A minibinder against a bacterial DNA-binding protein

The surface this binder covers on its target, a bacterial DNA-binding protein, is mostly helical. One helix offers a leucine at one end, a glutamate midway and a cluster of aromatic rings at the other, and residues from earlier in the chain complete the patch.

The target sequence, which may be one domain of the protein, is: MPQSKILVDTNAYLRLAKTISPLLFVPFGDNEYCLYILPELNDELGTRKLQSKFPWVDDEEFSENRKHFPQIGRKQKKSIQQTFEYVWDHVQTELPGPSRVDTWYIAYALELGVPVVTDDQDMTKLAIAFEARVMPTLELLKIMLDCGHTDMLTINGLIEYWKYFSDMPANFKADYQRLFGDQ

The starting design, a minibinder of 67 residues, is: MSKEELEKVEKEIREILKRYKKENPGKKSSKEDVLPYVFRALYEKGFDPDETPKEIMDRLVEEFLSQ

The predicted pose of the binder on its target:
Amino acid sequence: MPQSKILVDTNAYLRLAKTISPLLFVPFGDNEYCLYILPELNDELGTRKLQSKFPWVDDEEFSENRKHFPQIGRKQKKSIQQTFEYVWDHVQTELPGPSRVDTWYIAYALELGVPVVTDDQDMTKLAIAFEARVMPTLELLKIMLDCGHTDMLTINGLIEYWKYFSDMPANFKADYQRLFGDQ
Amino acid sequence: MSKEELEKVEKEIREILKRYKKENPGKKSSKEDVLPYVFRALYEKGFDPDETPKEIMDRLVEEFLSQ
């Protein structure tokens, strides 16, 4: 039974990984969901600004967890590269805003046929333009909850932590009501 | 929030931090480790973390981390 792979963007990773640990490469649920970040994300995580705000990012536990990524054959890697160049040209000419890493996420999502977790409006617009699947961070949490991979006490604690640091995901209020309104 | 309610929640946070220390002996913890645990435990005990003044939470957690 093949894994149901989900790619997690930078901000979703930073919002989840410390509390739901290990976050990546842990199969869960009957569909065998499994979370990954892209290798290309390391450039963003290595910035001095992110390291000062999230010093845990460089701890061995987390850096080793990020190294897990599915094996990609040479032909598929070439297709991903070609898709990246096509999408990146569109970003530079038609849809400015998304970063190179955002563009890699869309390219991998398209070629692997997997969704991306993001709360970023620029990445969402890019995904819509290329028909890549996206979901907000709260939707990933709902999937985890429904699979028994987490619980509401953990989710509520995480939300209060985000409130404490003024780091709520975009569209939080609407997404929370839609996904957790009965909780 | 009354003085009695503040004293009750402060006592509760101190008990939660003691429990955290028992469960994580010798661990070098950060705010990122401790705060989600405290918020989860407050919900578990029926407290609303939104009603706890941030200054009280900051003080108690910083005292704990400095030990």

The binder's second helix makes most of the contacts, laying Leu35, Pro36 and Phe39 against the target's aromatic cluster of Tyr161, Tyr164 and Phe165. The loop that follows passes the target's Glu160 and Lys163, and the third helix meets its Tyr164. All structures and outcomes here are computed rather than measured, so the predicted effects on binding may be mistaken. Each variant is made from the current lead, the best design so far, and compared with it.

The first substitution is D58P, in the third helix, where the binder's Asp58 hydrogen-bonds to the target's Tyr164. Predicted affinity decreases sharply, and the starting design remains the lead. The variant cannot be placed reliably on the target. Proline cannot make the aspartate's hydrogen bond and tends to distort helices, and either could contribute.

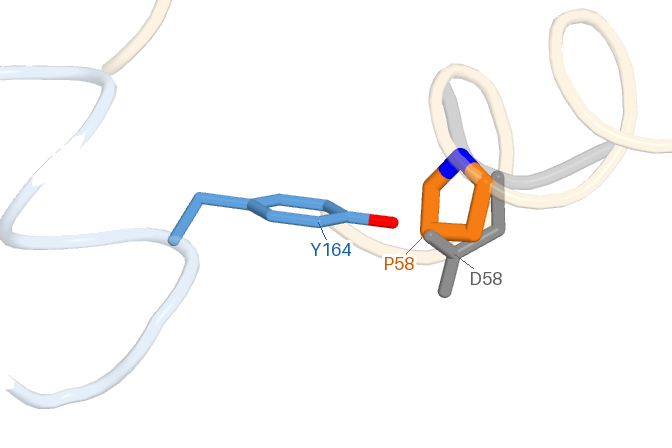
D58P beside the target's Tyr164, with the old side chain in gray, the new one in orange and target residues in blue. Here and below, any dashes link polar atoms that lie close in one sampled model; the text goes by what most predictions agree on, which may be fewer bonds.

F39Y adds a hydroxyl to a ring in the second helix that rests against the target's Gly157, Glu160, Tyr161 and Tyr164. The variant comes out behind in the prediction. There is no trustworthy arrangement to inspect, but such an enclosed site may have little room for a polar group.

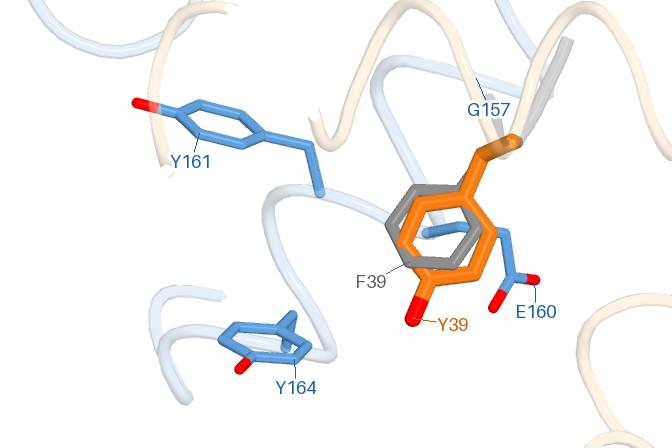
F39Y among the target's Gly157, Glu160, Tyr161 and Tyr164.

Near the start of the same helix, E32Y replaces a glutamate lying against the target's Trp56 and Tyr161. The modelled interface improves, and this variant becomes the current lead. The new tyrosine contacts the target's Pro55, Trp56 and Phe165. A broad ring probably suits these largely nonpolar neighbors better than a carboxylate, which is costly to remove from water.

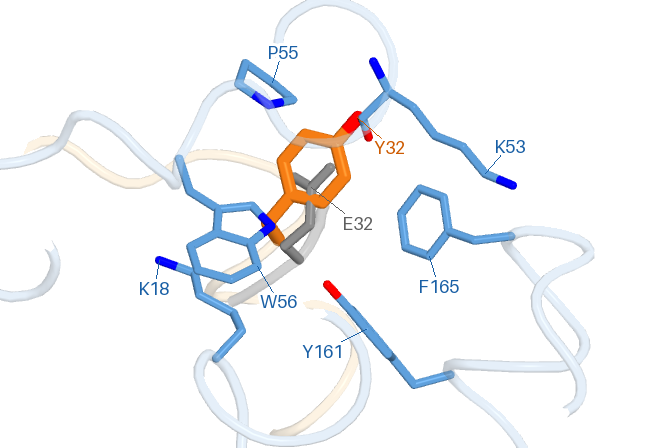
E32Y with the target's Lys18, Lys53, Pro55, Trp56, Tyr161 and Phe165.

Next door, the binder's Lys31 leans on the target's Phe165, and K31R changes its shape while keeping its charge. Computed binding goes down. Arginine retains that contact and adds a hydrogen bond to the target's Tyr164, so the contacts do not explain the loss.

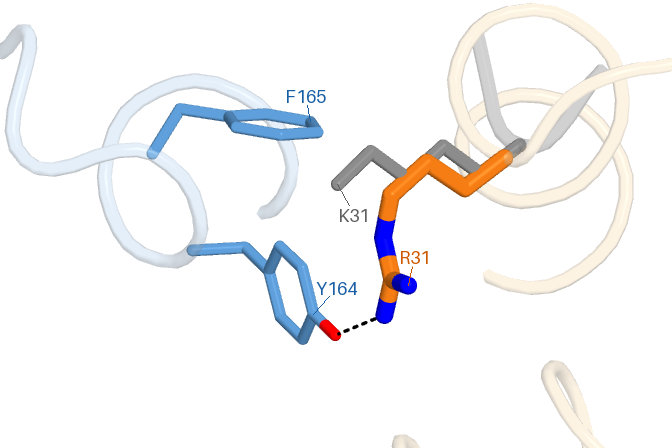
K31R near the target's Tyr164 and Phe165.

At the other end of the second helix, E44I puts a branched hydrocarbon in place of a glutamate that touches the target's Leu153. The substitution is expected to hurt. No dependable model of the complex emerges, though isoleucine's branching close to the backbone may suit this part of the helix less well.

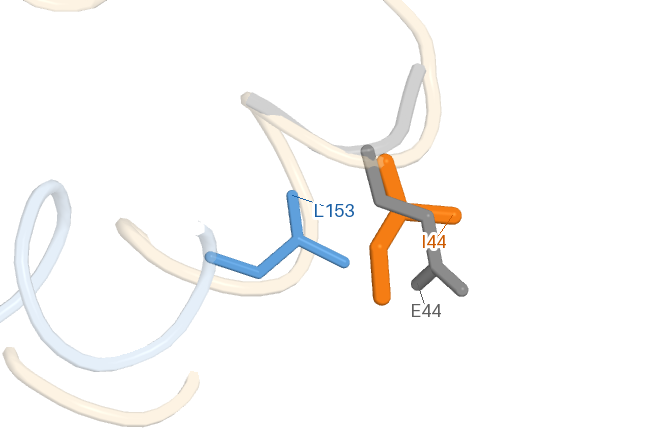
E44I beside the target's Leu153.

E44P exchanges the same glutamate, still against the target's Leu153, for proline. Predicted affinity decreases, so Glu44 stays in the binder. Proline also reaches that leucine, which suggests the cost lies elsewhere, perhaps in the helical backbone or, as with isoleucine, in the loss of a charged side chain.

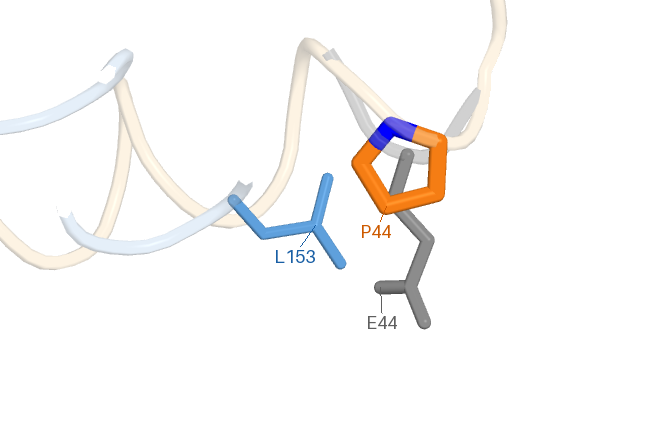
E44P with the target's Leu153.

With K31L, the lysine resting on the target's Phe165 gives way to a shorter, uncharged side chain. The modelled interface deteriorates, although leucine touches the same ring. Since arginine also falls short, lysine's particular combination of a slender chain and a charged tip may be what fits here.

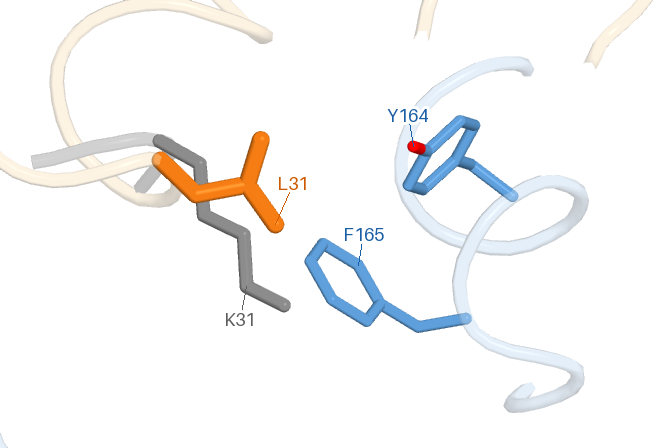
K31L alongside the target's Tyr164 and Phe165.

S30T adds a methyl group to a loop residue just before the second helix, one with no consistent contact with the target. Computed binding is essentially unchanged, and the lead keeps its serine. Threonine does not engage the target steadily either, which probably accounts for the indifference.

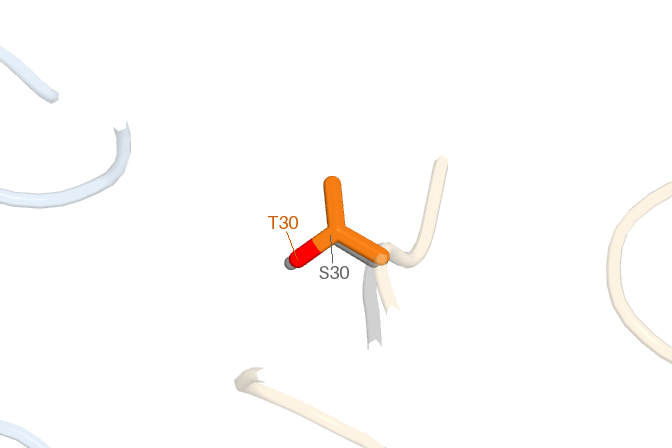
S30T, with no target residue near enough to be drawn.

In the current lead, Leu35 sits against the target's Tyr164 and Phe165, and L35M makes it longer and more flexible. This variant comes out behind in the prediction. Methionine keeps both contacts, but the binder's Met57 loses touch with the target's Tyr164. Leucine's shape may help its neighbors settle around that ring.

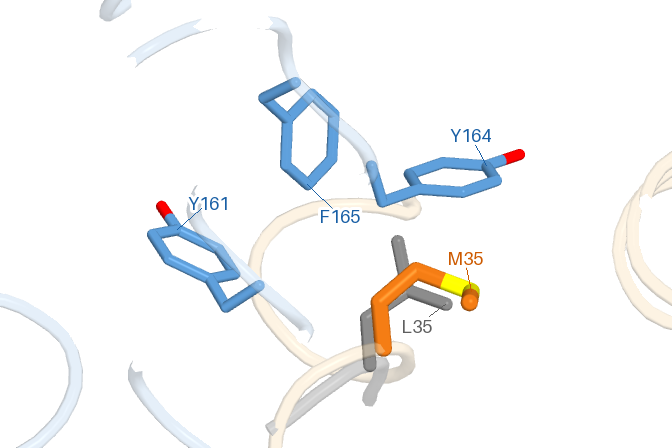
L35M with the target's Tyr161, Tyr164 and Phe165.

F39H puts a smaller, polar ring where the binder's Phe39 meets the target's Gly157, Glu160, Tyr161 and Tyr164. Computed binding goes down steeply, and the binder's placement becomes uncertain. Taken with F39Y, this suggests that the site prefers a fully nonpolar ring of phenylalanine's size.

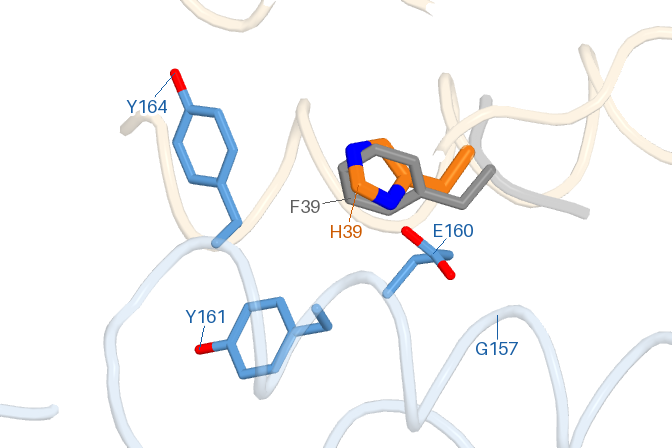
F39H amid the target's Gly157, Glu160, Tyr161 and Tyr164.

D50S lies in the loop between the second and third helices, where the aspartate forms a salt bridge with the target's Lys163 but also sits close to its negatively charged Glu160. Predicted affinity increases, and D50S joins E32Y in the lead. Serine only grazes those two residues. Relief from charge repulsion appears to be worth more than the salt bridge given up.

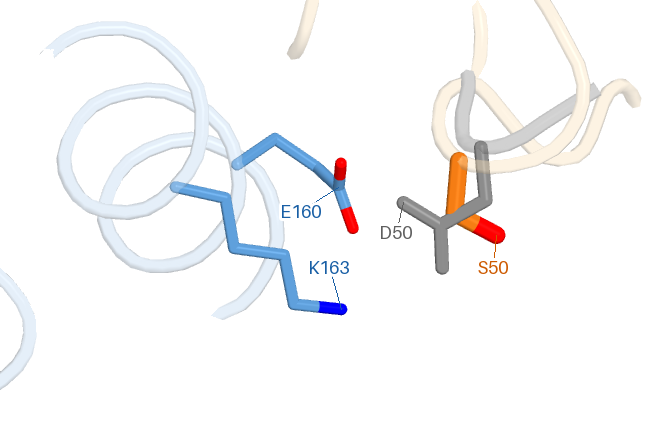
D50S near the target's Glu160 and Lys163.

In the same loop, D48I replaces another aspartate close to the target's Glu160. The substitution is expected to help and is carried forward. Isoleucine itself hardly reaches the glutamate, but the binder's Ser50 now hydrogen-bonds to it through both backbone and side chain, while the binder's Tyr43 loses a contact with the target's Gly157. Removing the second negative charge probably lets the loop settle against Glu160.

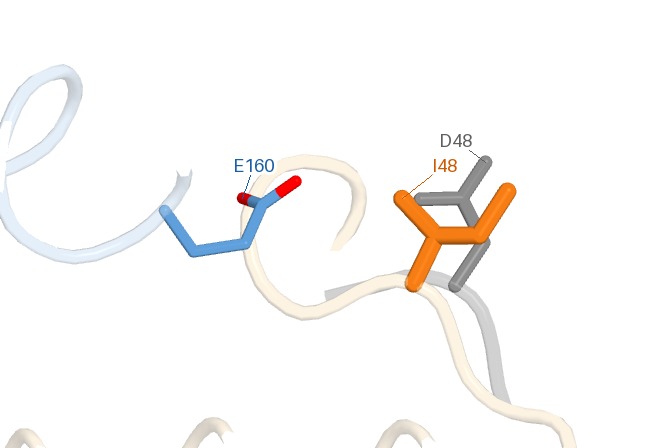
D48I beside the target's Glu160.

D58I places a nonpolar side chain at the binder's Asp58, which in the current lead both touches and hydrogen-bonds to the target's Tyr164. The modelled interface deteriorates badly. Isoleucine scarcely meets that ring, the binder's Leu35 loses it, and the binder's Lys31 and Tyr32 come away from the target's Phe165. New contacts, from the binder's Ser50 to the target's Glu160 and from its Lys54 to the target's Tyr164 backbone, do not compensate. Together with D58P, this suggests that the aspartate's hydrogen bond helps align the binder on the aromatic cluster.

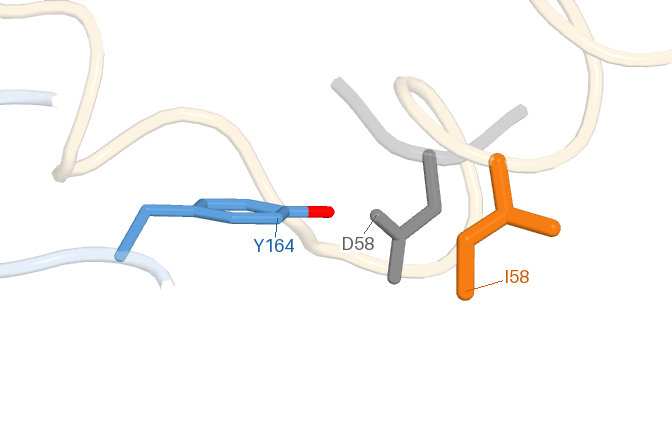
D58I next to the target's Tyr164.

Back in the loop, P49H replaces a proline that rests on the target's Glu160. Predicted affinity decreases. Histidine makes only glancing contact with the glutamate, and the loop may also miss the restraint that proline puts on its backbone.

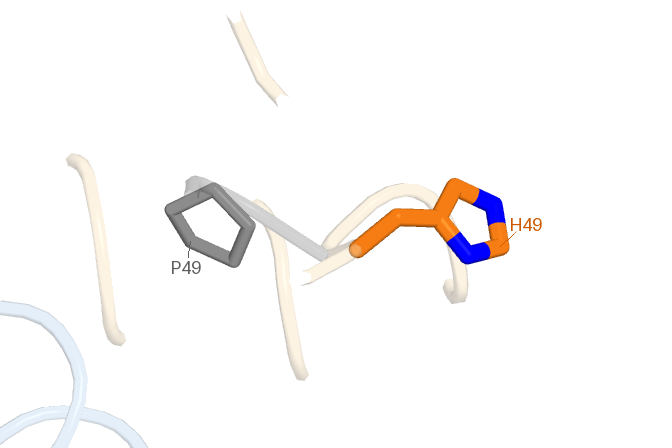
P49H, with the old binder laid onto the new pose and no target residue close enough to be drawn.

Y43L shortens a residue in the second helix that lies against the target's Asn156 and Glu160 and hydrogen-bonds to the latter. Computed binding goes up substantially, making this the current lead. Leucine nestles against the target's Leu153 and Asn156, while the binder's Arg40 loses its salt bridge to the target's Asp151. A compact hydrophobic fit beside Leu153 seems to outweigh both lost polar interactions.

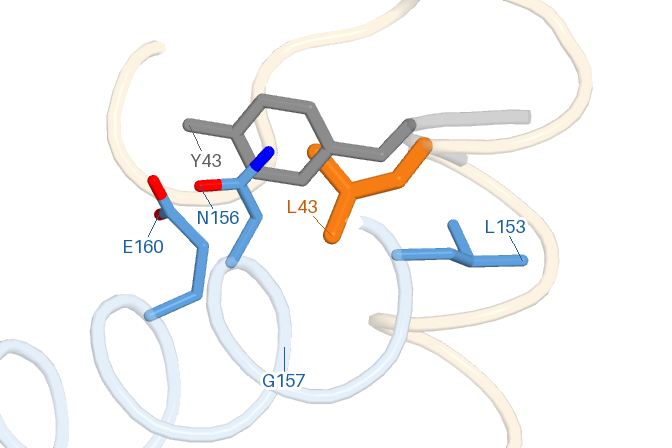
Y43L with the target's Leu153, Asn156, Gly157 and Glu160.

P49K introduces a positive charge where the binder's proline touches the target's Glu160. The variant comes out far behind in the prediction. Despite the complementary charge, lysine finds no lasting partner on the target, and the binder's Ser50 loses its hydrogen bonds to the glutamate. Proline probably holds the loop in a shape that suits this surface.

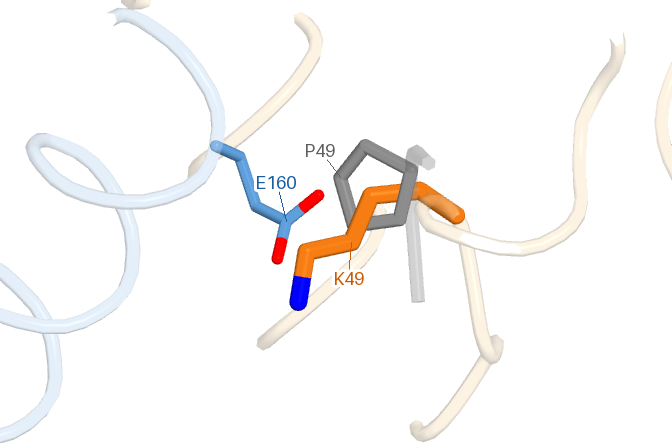
P49K near the target's Glu160.

P49G removes the side chain altogether from that position against the target's Glu160. This is expected to hurt a great deal, and the proline stays. Glycine just brushes the glutamate, though the salt bridge between the binder's Arg40 and the target's Asp151 returns. Histidine, lysine and glycine all weaken the local contact and free the backbone, pointing to both packing and rigidity as proline's likely contribution.

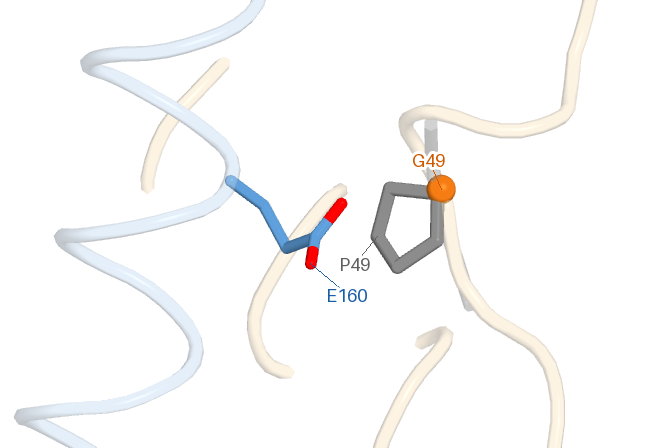
P49G with the target's Glu160.

S50D restores the original aspartate in place of the serine whose backbone and side chain hydrogen-bond to the target's Glu160. Predicted affinity decreases markedly. The backbone bond survives, and salt bridges return between the aspartate and the target's Lys163 and between the binder's Arg40 and the target's Asp151. But a side-chain hydrogen bond to Glu160 has become a meeting of like charges, which apparently costs more than those bridges repay.

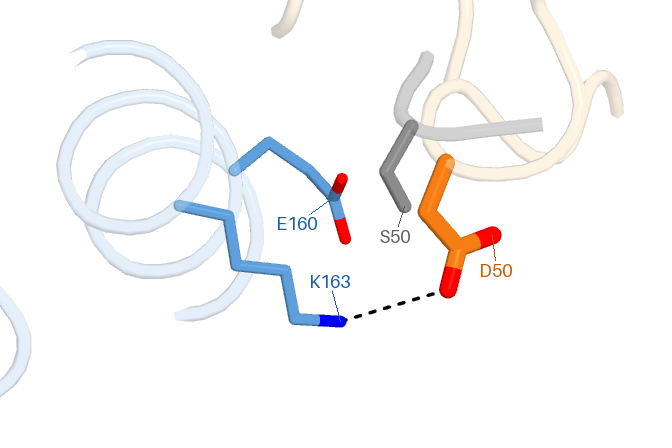
S50D beside the target's Glu160 and Lys163.

The best design overall is E32Y+Y43L+D48I+D50S, which comes out far ahead of the start in the prediction and has a confidently modelled interface.

Its sequence is: MSKEELEKVEKEIREILKRYKKENPGKKSSKYDVLPYVFRALLEKGFIPSETPKEIMDRLVEEFLSQ

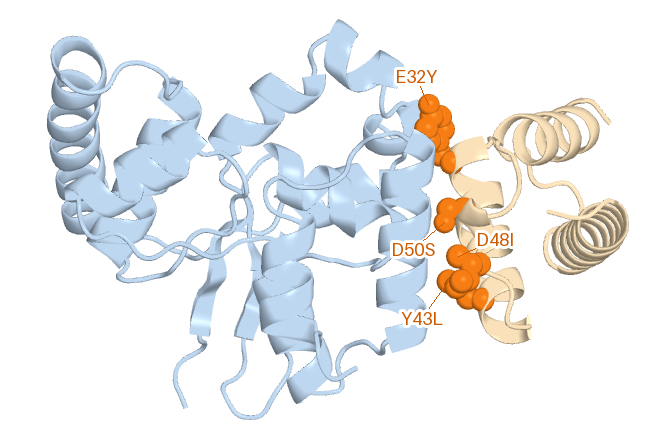
The whole final complex, with the target in pale blue, the binder in pale orange and the side chains that differ from the start as orange spheres.

Against this target, the predictions favor a binder helix with a closely fitted, largely nonpolar face. That means an aromatic Tyr32 for the target's Pro55, Trp56 and Phe165; Leu35, Pro36 and Phe39 for its aromatic cluster; and a compact Leu43 for its Leu153 and Asn156. At the edges, the binder's Lys31 and Glu44 are preferred to the replacements tried. The binder's Asp33 pairs with the target's Lys18, and its Arg40 hydrogen-bonds to the target's Thr154, though neither position is varied.

The predictions also favor specific polar partners for two target residues. Tyr164 is best served by a hydrogen bond from the binder's Asp58, with the binder's Lys54 and Met57 packed alongside. Glu160 is best met by a binder loop with an uncharged residue at 48, a rigid Pro49 and a small hydrogen-bond donor in Ser50. The things to avoid are acidic side chains at binder positions 48 and 50, even when one offers a salt bridge, more polar rings at 39, proline at helical positions 44 and 58, and the loss of Pro49 or Asp58.